The target is UPF0102 protein Pan189_17250, from Planctomycetota.

Target sequence: MLRGLVNRVFGNRGERAAARFLKARGLRIIARQYRSQLGEVDLIADDHGTIAFVEVKARRSWDKGHPAEAVTAAKRRQLTRIAISYLKQRNWLDRPSRFDVISVTWPEGAKRPQIDYYPNAFEPTGIDGMYS

Starting nanobody, numbered sequentially along the chain: QVQLVESGGALVQPGGSLRLSCAASGFTSGISTMRWYRQAPGKEREWVAGIDTLRDKISYEDSVEGRFTISRDDARNTVYLQMNSLKPEDTAVYYCAARPYIRPAGSPDRWGQGTQVTVSS

Backbone model:
Amino acid sequence: MLRGLVNRVFGNRGERAAARFLKARGLRIIARQYRSQLGEVDLIADDHGTIAFVEVKARRSWDKGHPAEAVTAAKRRQLTRIAISYLKQRNWLDRPSRFDVISVTWPEGAKRPQIDYYPNAFEPTGIDGMYS
Amino acid sequence: QVQLVESGGALVQPGGSLRLSCAASGFTSGISTMRWYRQAPGKEREWVAGIDTLRDKISYEDSVEGRFTISRDDARNTVYLQMNSLKPEDTAVYYCAARPYIRPAGSPDRWGQGTQVTVSS
């Protein structure tokens, strides 16, 4: 209970920081916390015609490893299914799309986060052939 | 890793029939469209027929409609082009193209190597 509440507040702060960062780089935020029956996507953005499905990782300074490697195979498969469904519903299947990762790190005592942005951070997975 | 392999091209007499196959492999976000193109000597590649897997919609170029039929075998990840009542003007290299659902900007179109269809006496 208490840990889950703290993680939600920390995650929301990270997602807001990520959205501001993407806007400053010229991307347009289409959706925040997009929910479907297949799951949730943290941010969806339009990068000059390309639809980016963005995973936001709120991290403390002691966390190690590459943020894209922290996105599990199961999560990659889930995001792939969500992305396809989203694009189908909007008739955007002819548009380019990708998966991005943003790492938001608060060093101890810092008021401003460190943002690391990994465009095209992982490949889609788990859907082969003619999927409908 | 993504591959498209066309097969079934041959020499055939006018009025004859052929079935072309396009086998797809290595797609990890599915296939949103499969399309057939052809290129006759000295001409630009032209669209012939396509299938949109989202709506199970099939379409044909006017000159082949009624003679050609596109179909799919999802279990084999293969699309077929049944070509009936073949004419000399159908002579071309036939190419298959496919688009995945998720493709980054600047990704090249994915094409097969082509299969030769020749219609002559």
């Amino acid at each position: 209970m208490l840990r889950g509440l703290v993680n939600r507040v920390f995650g929301n702060r990270g997602e807001r920081a990520a959205a501001r960062f993407l806007k400053a780089r010229g991307l347009r935020i289409i959706a925040r916390q997009y929910r479907s029956q297949l799951g949730e996507v943290d941010l969806i953005a339009d990068d000059h015609g390309t639809i980016a499905f963005v995973e936001v990782k709120a991290r403390r300074s002691w966390d190690k490893g590459h943020p894209a490697e922290a996105v599990t195979a199961a999560k990659r498969r889930q995001l792939t299914r969500i992305a396809i469904s989203y694009l189908k519903q909007r008739n955007w299947l002819d548009r380019p799309s990708r998966f991005d990762v943003i790492s938001v790190t608060w060093p101890e005592g810092a008021k401003r986060p460190q943002i690391d942005y990994y465009p095209n951070a992982f490949e889609p997975t788990g859907i082969d052939g003619m999927y409908s | 890793q993504v591959q498209l392999v066309e097969s079934g091209g041959a020499l055939v007499q006018p009025g004859g029939s052929l079935r072309l196959s396009c086998a797809a492999s290595g797609f990890t976000s599915g296939i949103s469209t499969m399309r057939w193109y052809r290129q006759a000597p000295g001409k630009e590649r032209e669209w012939v027929a396509g299938i949109d897997t989202l709506r199970d919609k099939i379409s044909y170029e006017d000159s082949v409609e009624g003679r050609f039929t596109i179909s799919r075998d999802d279990a084999r990840n293969t699309v077929y082009l049944q070509m009936n009542s073949l004419k000399p003007e159908d002579t071309a290299v036939y190419y298959c193209a496919a688009r995945p659902y998720i493709r980054p900007a600047g990704s090249p179109d994915r094409w097969g190597q082509g299969t030769q269809v020749t219609v002559s006496s």

All structures and binding changes here come from computer predictions, not laboratory measurements.

## Trial 1: A105->L

Q: The binder's A105, in CDR3, rests against target P96. What happens with the larger leucine?

A: Predicted affinity decreases sharply, and the binder can no longer be placed reliably. There may be room here for only a small side chain, so alanine stays.

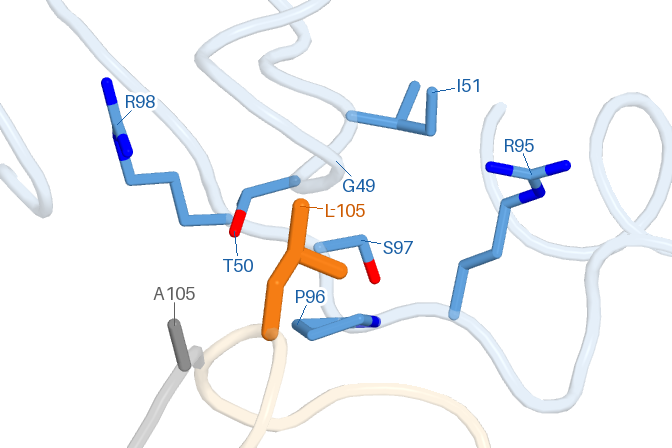
A105->L overlaid on the earlier pose near target R95, P96 and S97, with the old side chain gray, the new one orange and target residues blue. Only one of the repeated predictions is pictured each time, with dashes for its possible hydrogen bonds; the text follows the consensus of the predictions, so the two can differ.

## Trial 2: S29->F

Q: In CDR1, S29 touches target P124 and shares a backbone hydrogen bond with target I127. How does a bulky phenylalanine fare?

A: It brings a predicted gain, making this the best design so far. F29 has no consistent target contact, but the pose shifts. Binder T28 and G30 lose their hydrogen bonds to the target, while binder I31 reaches target I84 and P124, and binder R55 meets target L93. The benefit is probably indirect, through repositioning.

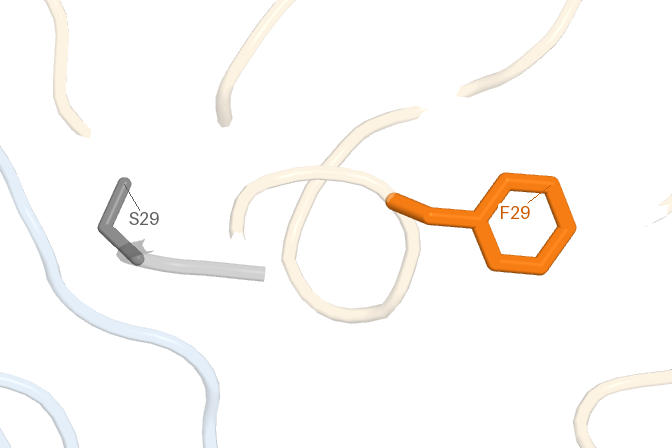
S29->F, with the old binder overlaid on the new pose and no target residue close enough to draw.

## Trial 3: P104->T

Q: P104 in CDR3 only grazes target P96, S97, R98 and N120. What does threonine do here?

A: The predicted loss is large, and no dependable pose emerges. Proline restricts the backbone and may hold CDR3 in shape, so it is retained.

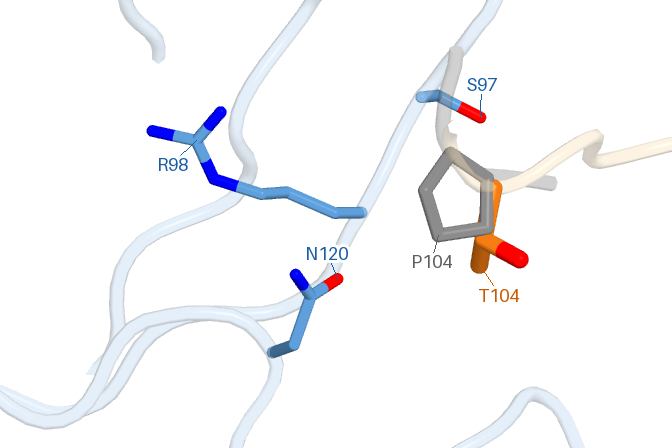
P104->T beside target S97, R98 and N120.

## Trial 4: Y101->L

Q: Y101 in CDR3 leans on target L93. What if leucine replaces this aromatic residue?

A: Predicted affinity is much lower, and tyrosine stays. Leucine touches target I84 and Y131 instead, and binder I31 loses target P124. Hydrophobic character alone seems insufficient here.

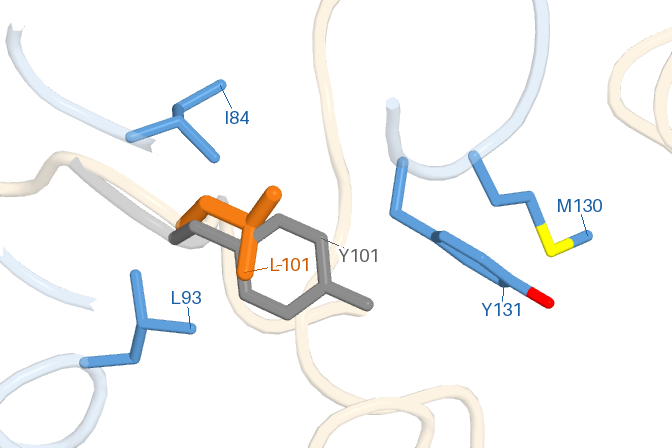
Y101->L among target I84, L93 and Y131.

## Trial 5: L54->I

Q: L54 in CDR2 contacts target L93 and Y131, and its backbone hydrogen-bonds to target K88. Does switching to its isomer, isoleucine, matter?

A: Predicted affinity increases, and the change joins S29->F in the best design so far. I54 keeps the hydrogen bond and lies against target I84, K88 and Y131. Binder T28 gains target I127, and binder Y101 gains target I84. Branching nearer the backbone may fit this surface better.

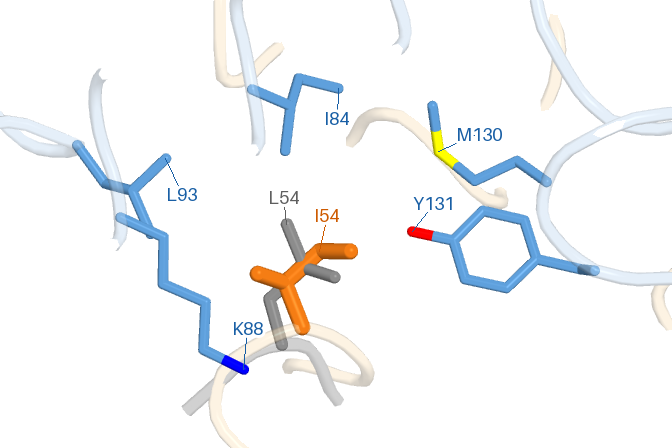
L54->I with target I84, K88, L93 and Y131.

## Trial 6: I31->L

Q: I31 in CDR1 sits against target I84, P124, T125 and M130. How does leucine compare?

A: Predicted affinity is essentially unchanged, so isoleucine remains. L31 touches target T80, P124 and T125, and some packing elsewhere disappears. The site appears to tolerate either hydrophobic shape.

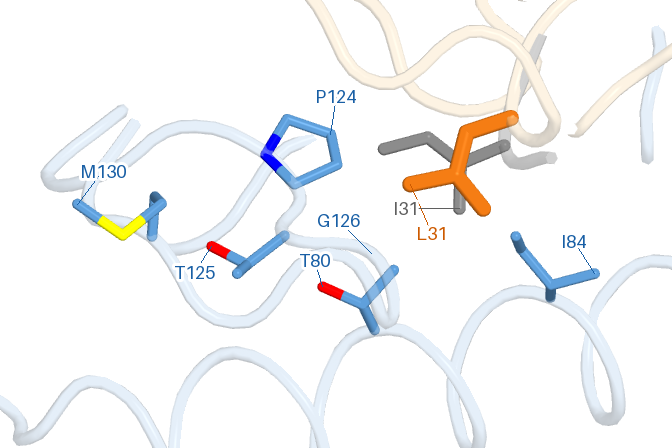
I31->L near target T80, I84, P124 and T125.

## Trial 7: Y101->F

Q: The binder's Y101 now touches target I84 and L93. What happens with phenylalanine, which is tyrosine minus its hydroxyl?

A: A large predicted loss rules it out. F101 holds target L93 but not I84, and binder T28 and I31 also lose contacts. The hydroxyl may help position the ring, although it has no clear hydrogen-bond partner on the target in the best design so far.

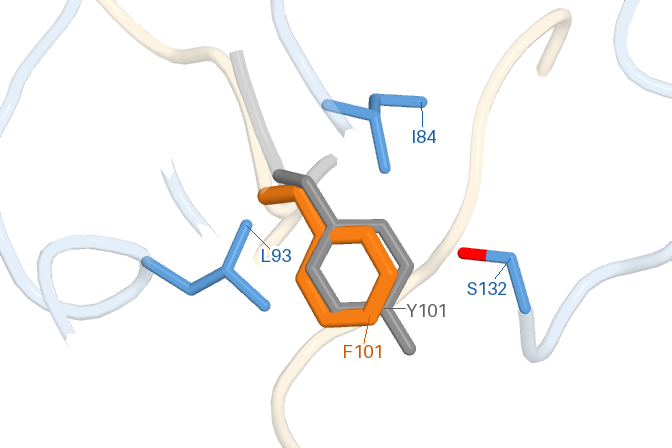
Y101->F beside target I84, L93 and S132.

## Trial 8: I102->S

Q: I102 in CDR3 nestles among target T80, A83, I84, S97, R98, F99 and P124. How does small, polar serine fare?

A: Predicted affinity decreases steeply, with no trustworthy pose. Serine probably leaves this largely hydrophobic pocket unfilled, and the change is dropped.

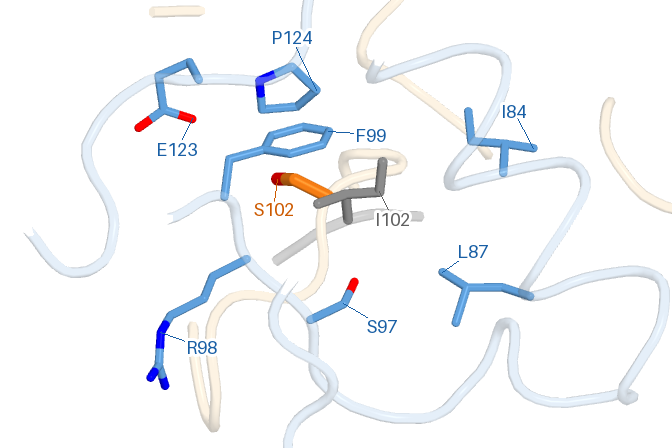
I102->S overlaid on the earlier pose near target I84, F99 and P124.

## Trial 9: I102->L

Q: Leucine matches the size of binder I102, which spans from the target's helix at I84 to its strand at S97 to F99. What does that swap do?

A: Predicted affinity is lower, so isoleucine stays. The pose shifts, and L102 keeps most of the pocket but loses target S97 and R98. Shape seems to matter alongside hydrophobicity.

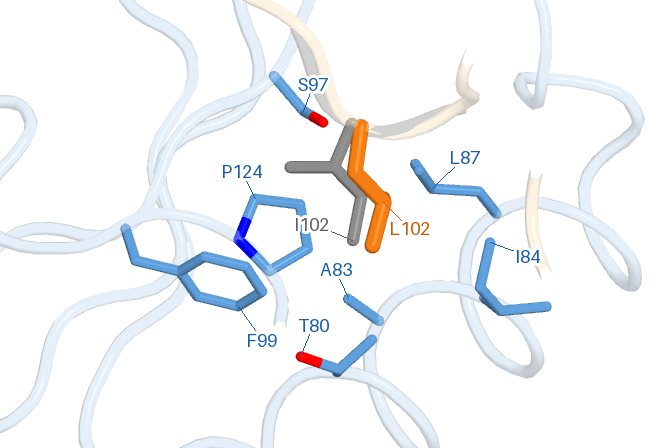
I102->L among target A83, I84, F99 and P124.

## Trial 10: R55->L

Q: R55 in CDR2 touches target L93 and forms a salt bridge with target D94. What follows from an uncharged leucine?

A: The result is a large predicted loss, and arginine is kept. L55 contacts target K88 and L93, but that packing apparently cannot make up for the missing charge pair.

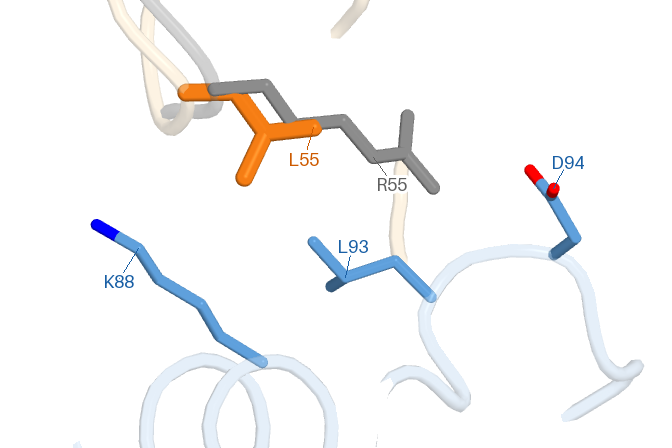
R55->L with target K88, L93 and D94.

## Trial 11: I102->M

Q: Binder I102 occupies the pocket around target I84, F99 and P124. How does the longer, more flexible methionine do?

A: Predicted affinity is far lower, and the change is set aside. M102 reaches target F53 but loses T80, S97 and R98, while binder I54 stops packing against target K88 and Y131. Extra reach may come at the expense of fit along the strand.

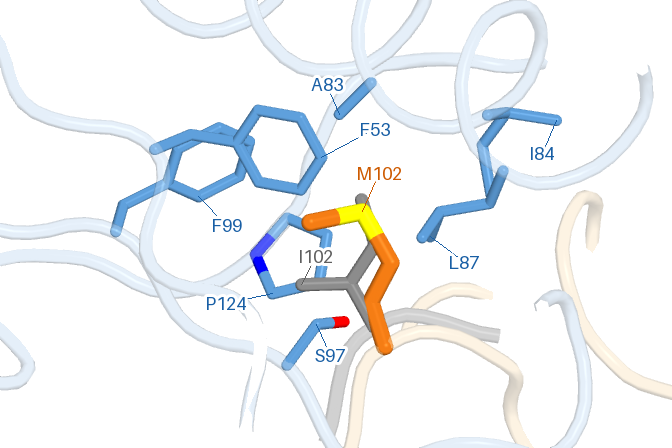
I102->M among target F53, I84, F99 and P124.

## Trial 12: T28->I

Q: T28 in CDR1 lies against target G126 and I127. What does isoleucine, similarly branched but nonpolar, do?

A: Predicted affinity is higher, and the change joins S29->F and L54->I in the best design so far. I28 makes no lasting target contact. However, binder F27 gains a backbone hydrogen bond with target G126, and binder I31 reaches target T80, although binder I54 loses target Y131. CDR1 may be settling into a more favorable arrangement.

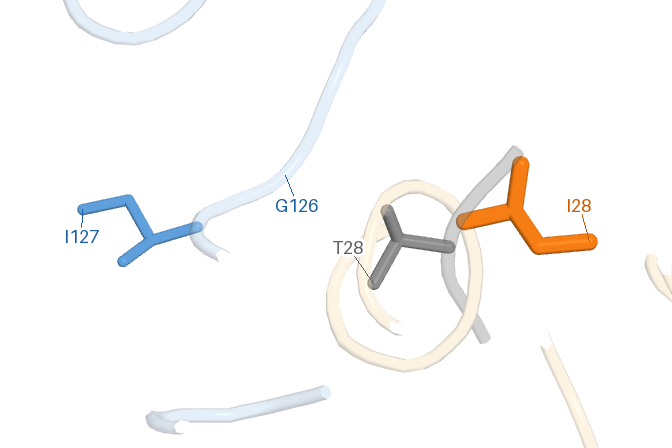
T28->I beside target G126 and I127.

## Trial 13: Y101->H

Q: Binder Y101 still contacts target I84 and L93. What about histidine, a smaller polar ring?

A: Predicted affinity decreases, so tyrosine remains. H101 touches only target L93, and binder F27 loses its hydrogen bond. Taken with leucine and phenylalanine, this suggests that the site prefers tyrosine's combination of ring, length and polar tip.

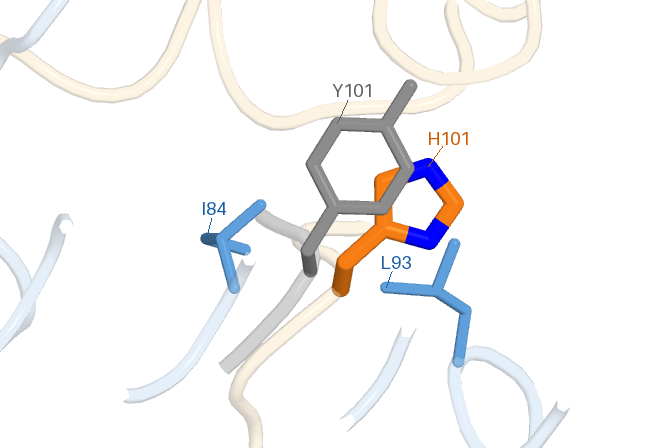
Y101->H next to target I84 and L93.

## Trial 14: F27->T

Q: F27 in CDR1 touches target D128 and shares a backbone hydrogen bond with target G126. How does the smaller threonine compare?

A: It gives a large predicted loss and is not kept. The pose shifts, T27 meets target T125 and G126 without the hydrogen bond, and binder I31 leaves target T80, I84 and P124. The ring probably helps brace CDR1.

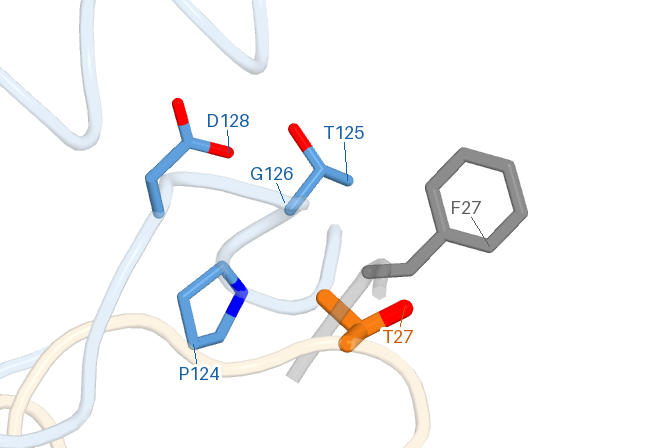
F27->T near target T125, G126 and D128.

## Trial 15: I102->L alongside I28

Q: With T28->I in place, binder I102 contacts target A83, I84, S97, R98, F99 and P124. How does leucine fare in this setting?

A: This time the predicted loss is large, and isoleucine stays. Again the pose shifts and L102 misses target S97 and R98, while binder Y101 also loses target I84. The cost of a change seems to depend on the surrounding sequence.

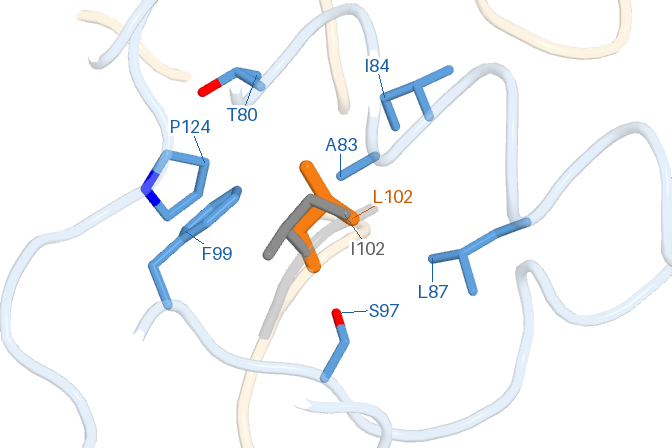
I102->L with target T80, I84, S97 and F99.

## What this target wants

The best design overall carries T28->I, S29->F and L54->I. Its predicted affinity is much higher than the starting design's, and its interface is modelled with confidence.

Final sequence: QVQLVESGGALVQPGGSLRLSCAASGFIFGISTMRWYRQAPGKEREWVAGIDTIRDKISYEDSVEGRFTISRDDARNTVYLQMNSLKPEDTAVYYCAARPYIRPAGSPDRWGQGTQVTVSS

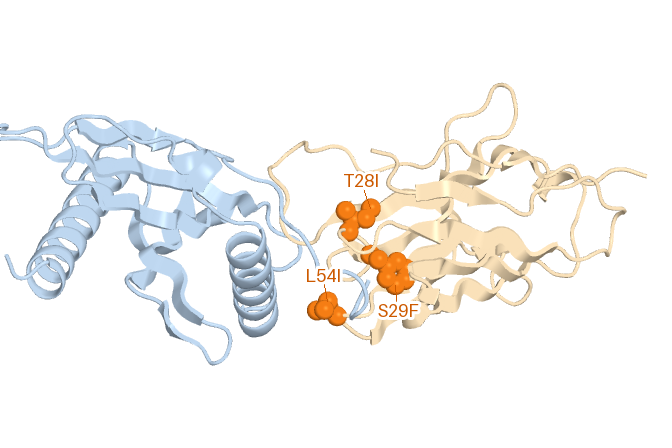
The final complex, with the target pale blue, the binder pale orange and side chains that differ from the start as orange spheres.

In CDR3, the predictions favor isoleucine at 102, bridging the target's helix and strand, tyrosine at 101 against target I84 and L93, proline at 104 and a small alanine at 105. Binder R103 adds a backbone hydrogen bond with target S97, and binder R110 a salt bridge with target E123, though neither is varied here.

In CDR2, they favor isoleucine at 54 against target I84 and K88, and a positive arginine at 55 opposite target D94. In CDR1, they favor phenylalanine at 27 and either isoleucine or leucine at 31, with I28 and F29 probably helping through loop shape.

The predictions argue against reshaping binder I102, substituting Y101, shrinking F27, enlarging A105 or removing the charge of R55. They also caution against treating a residue with little target contact, such as binder P104, as free to change.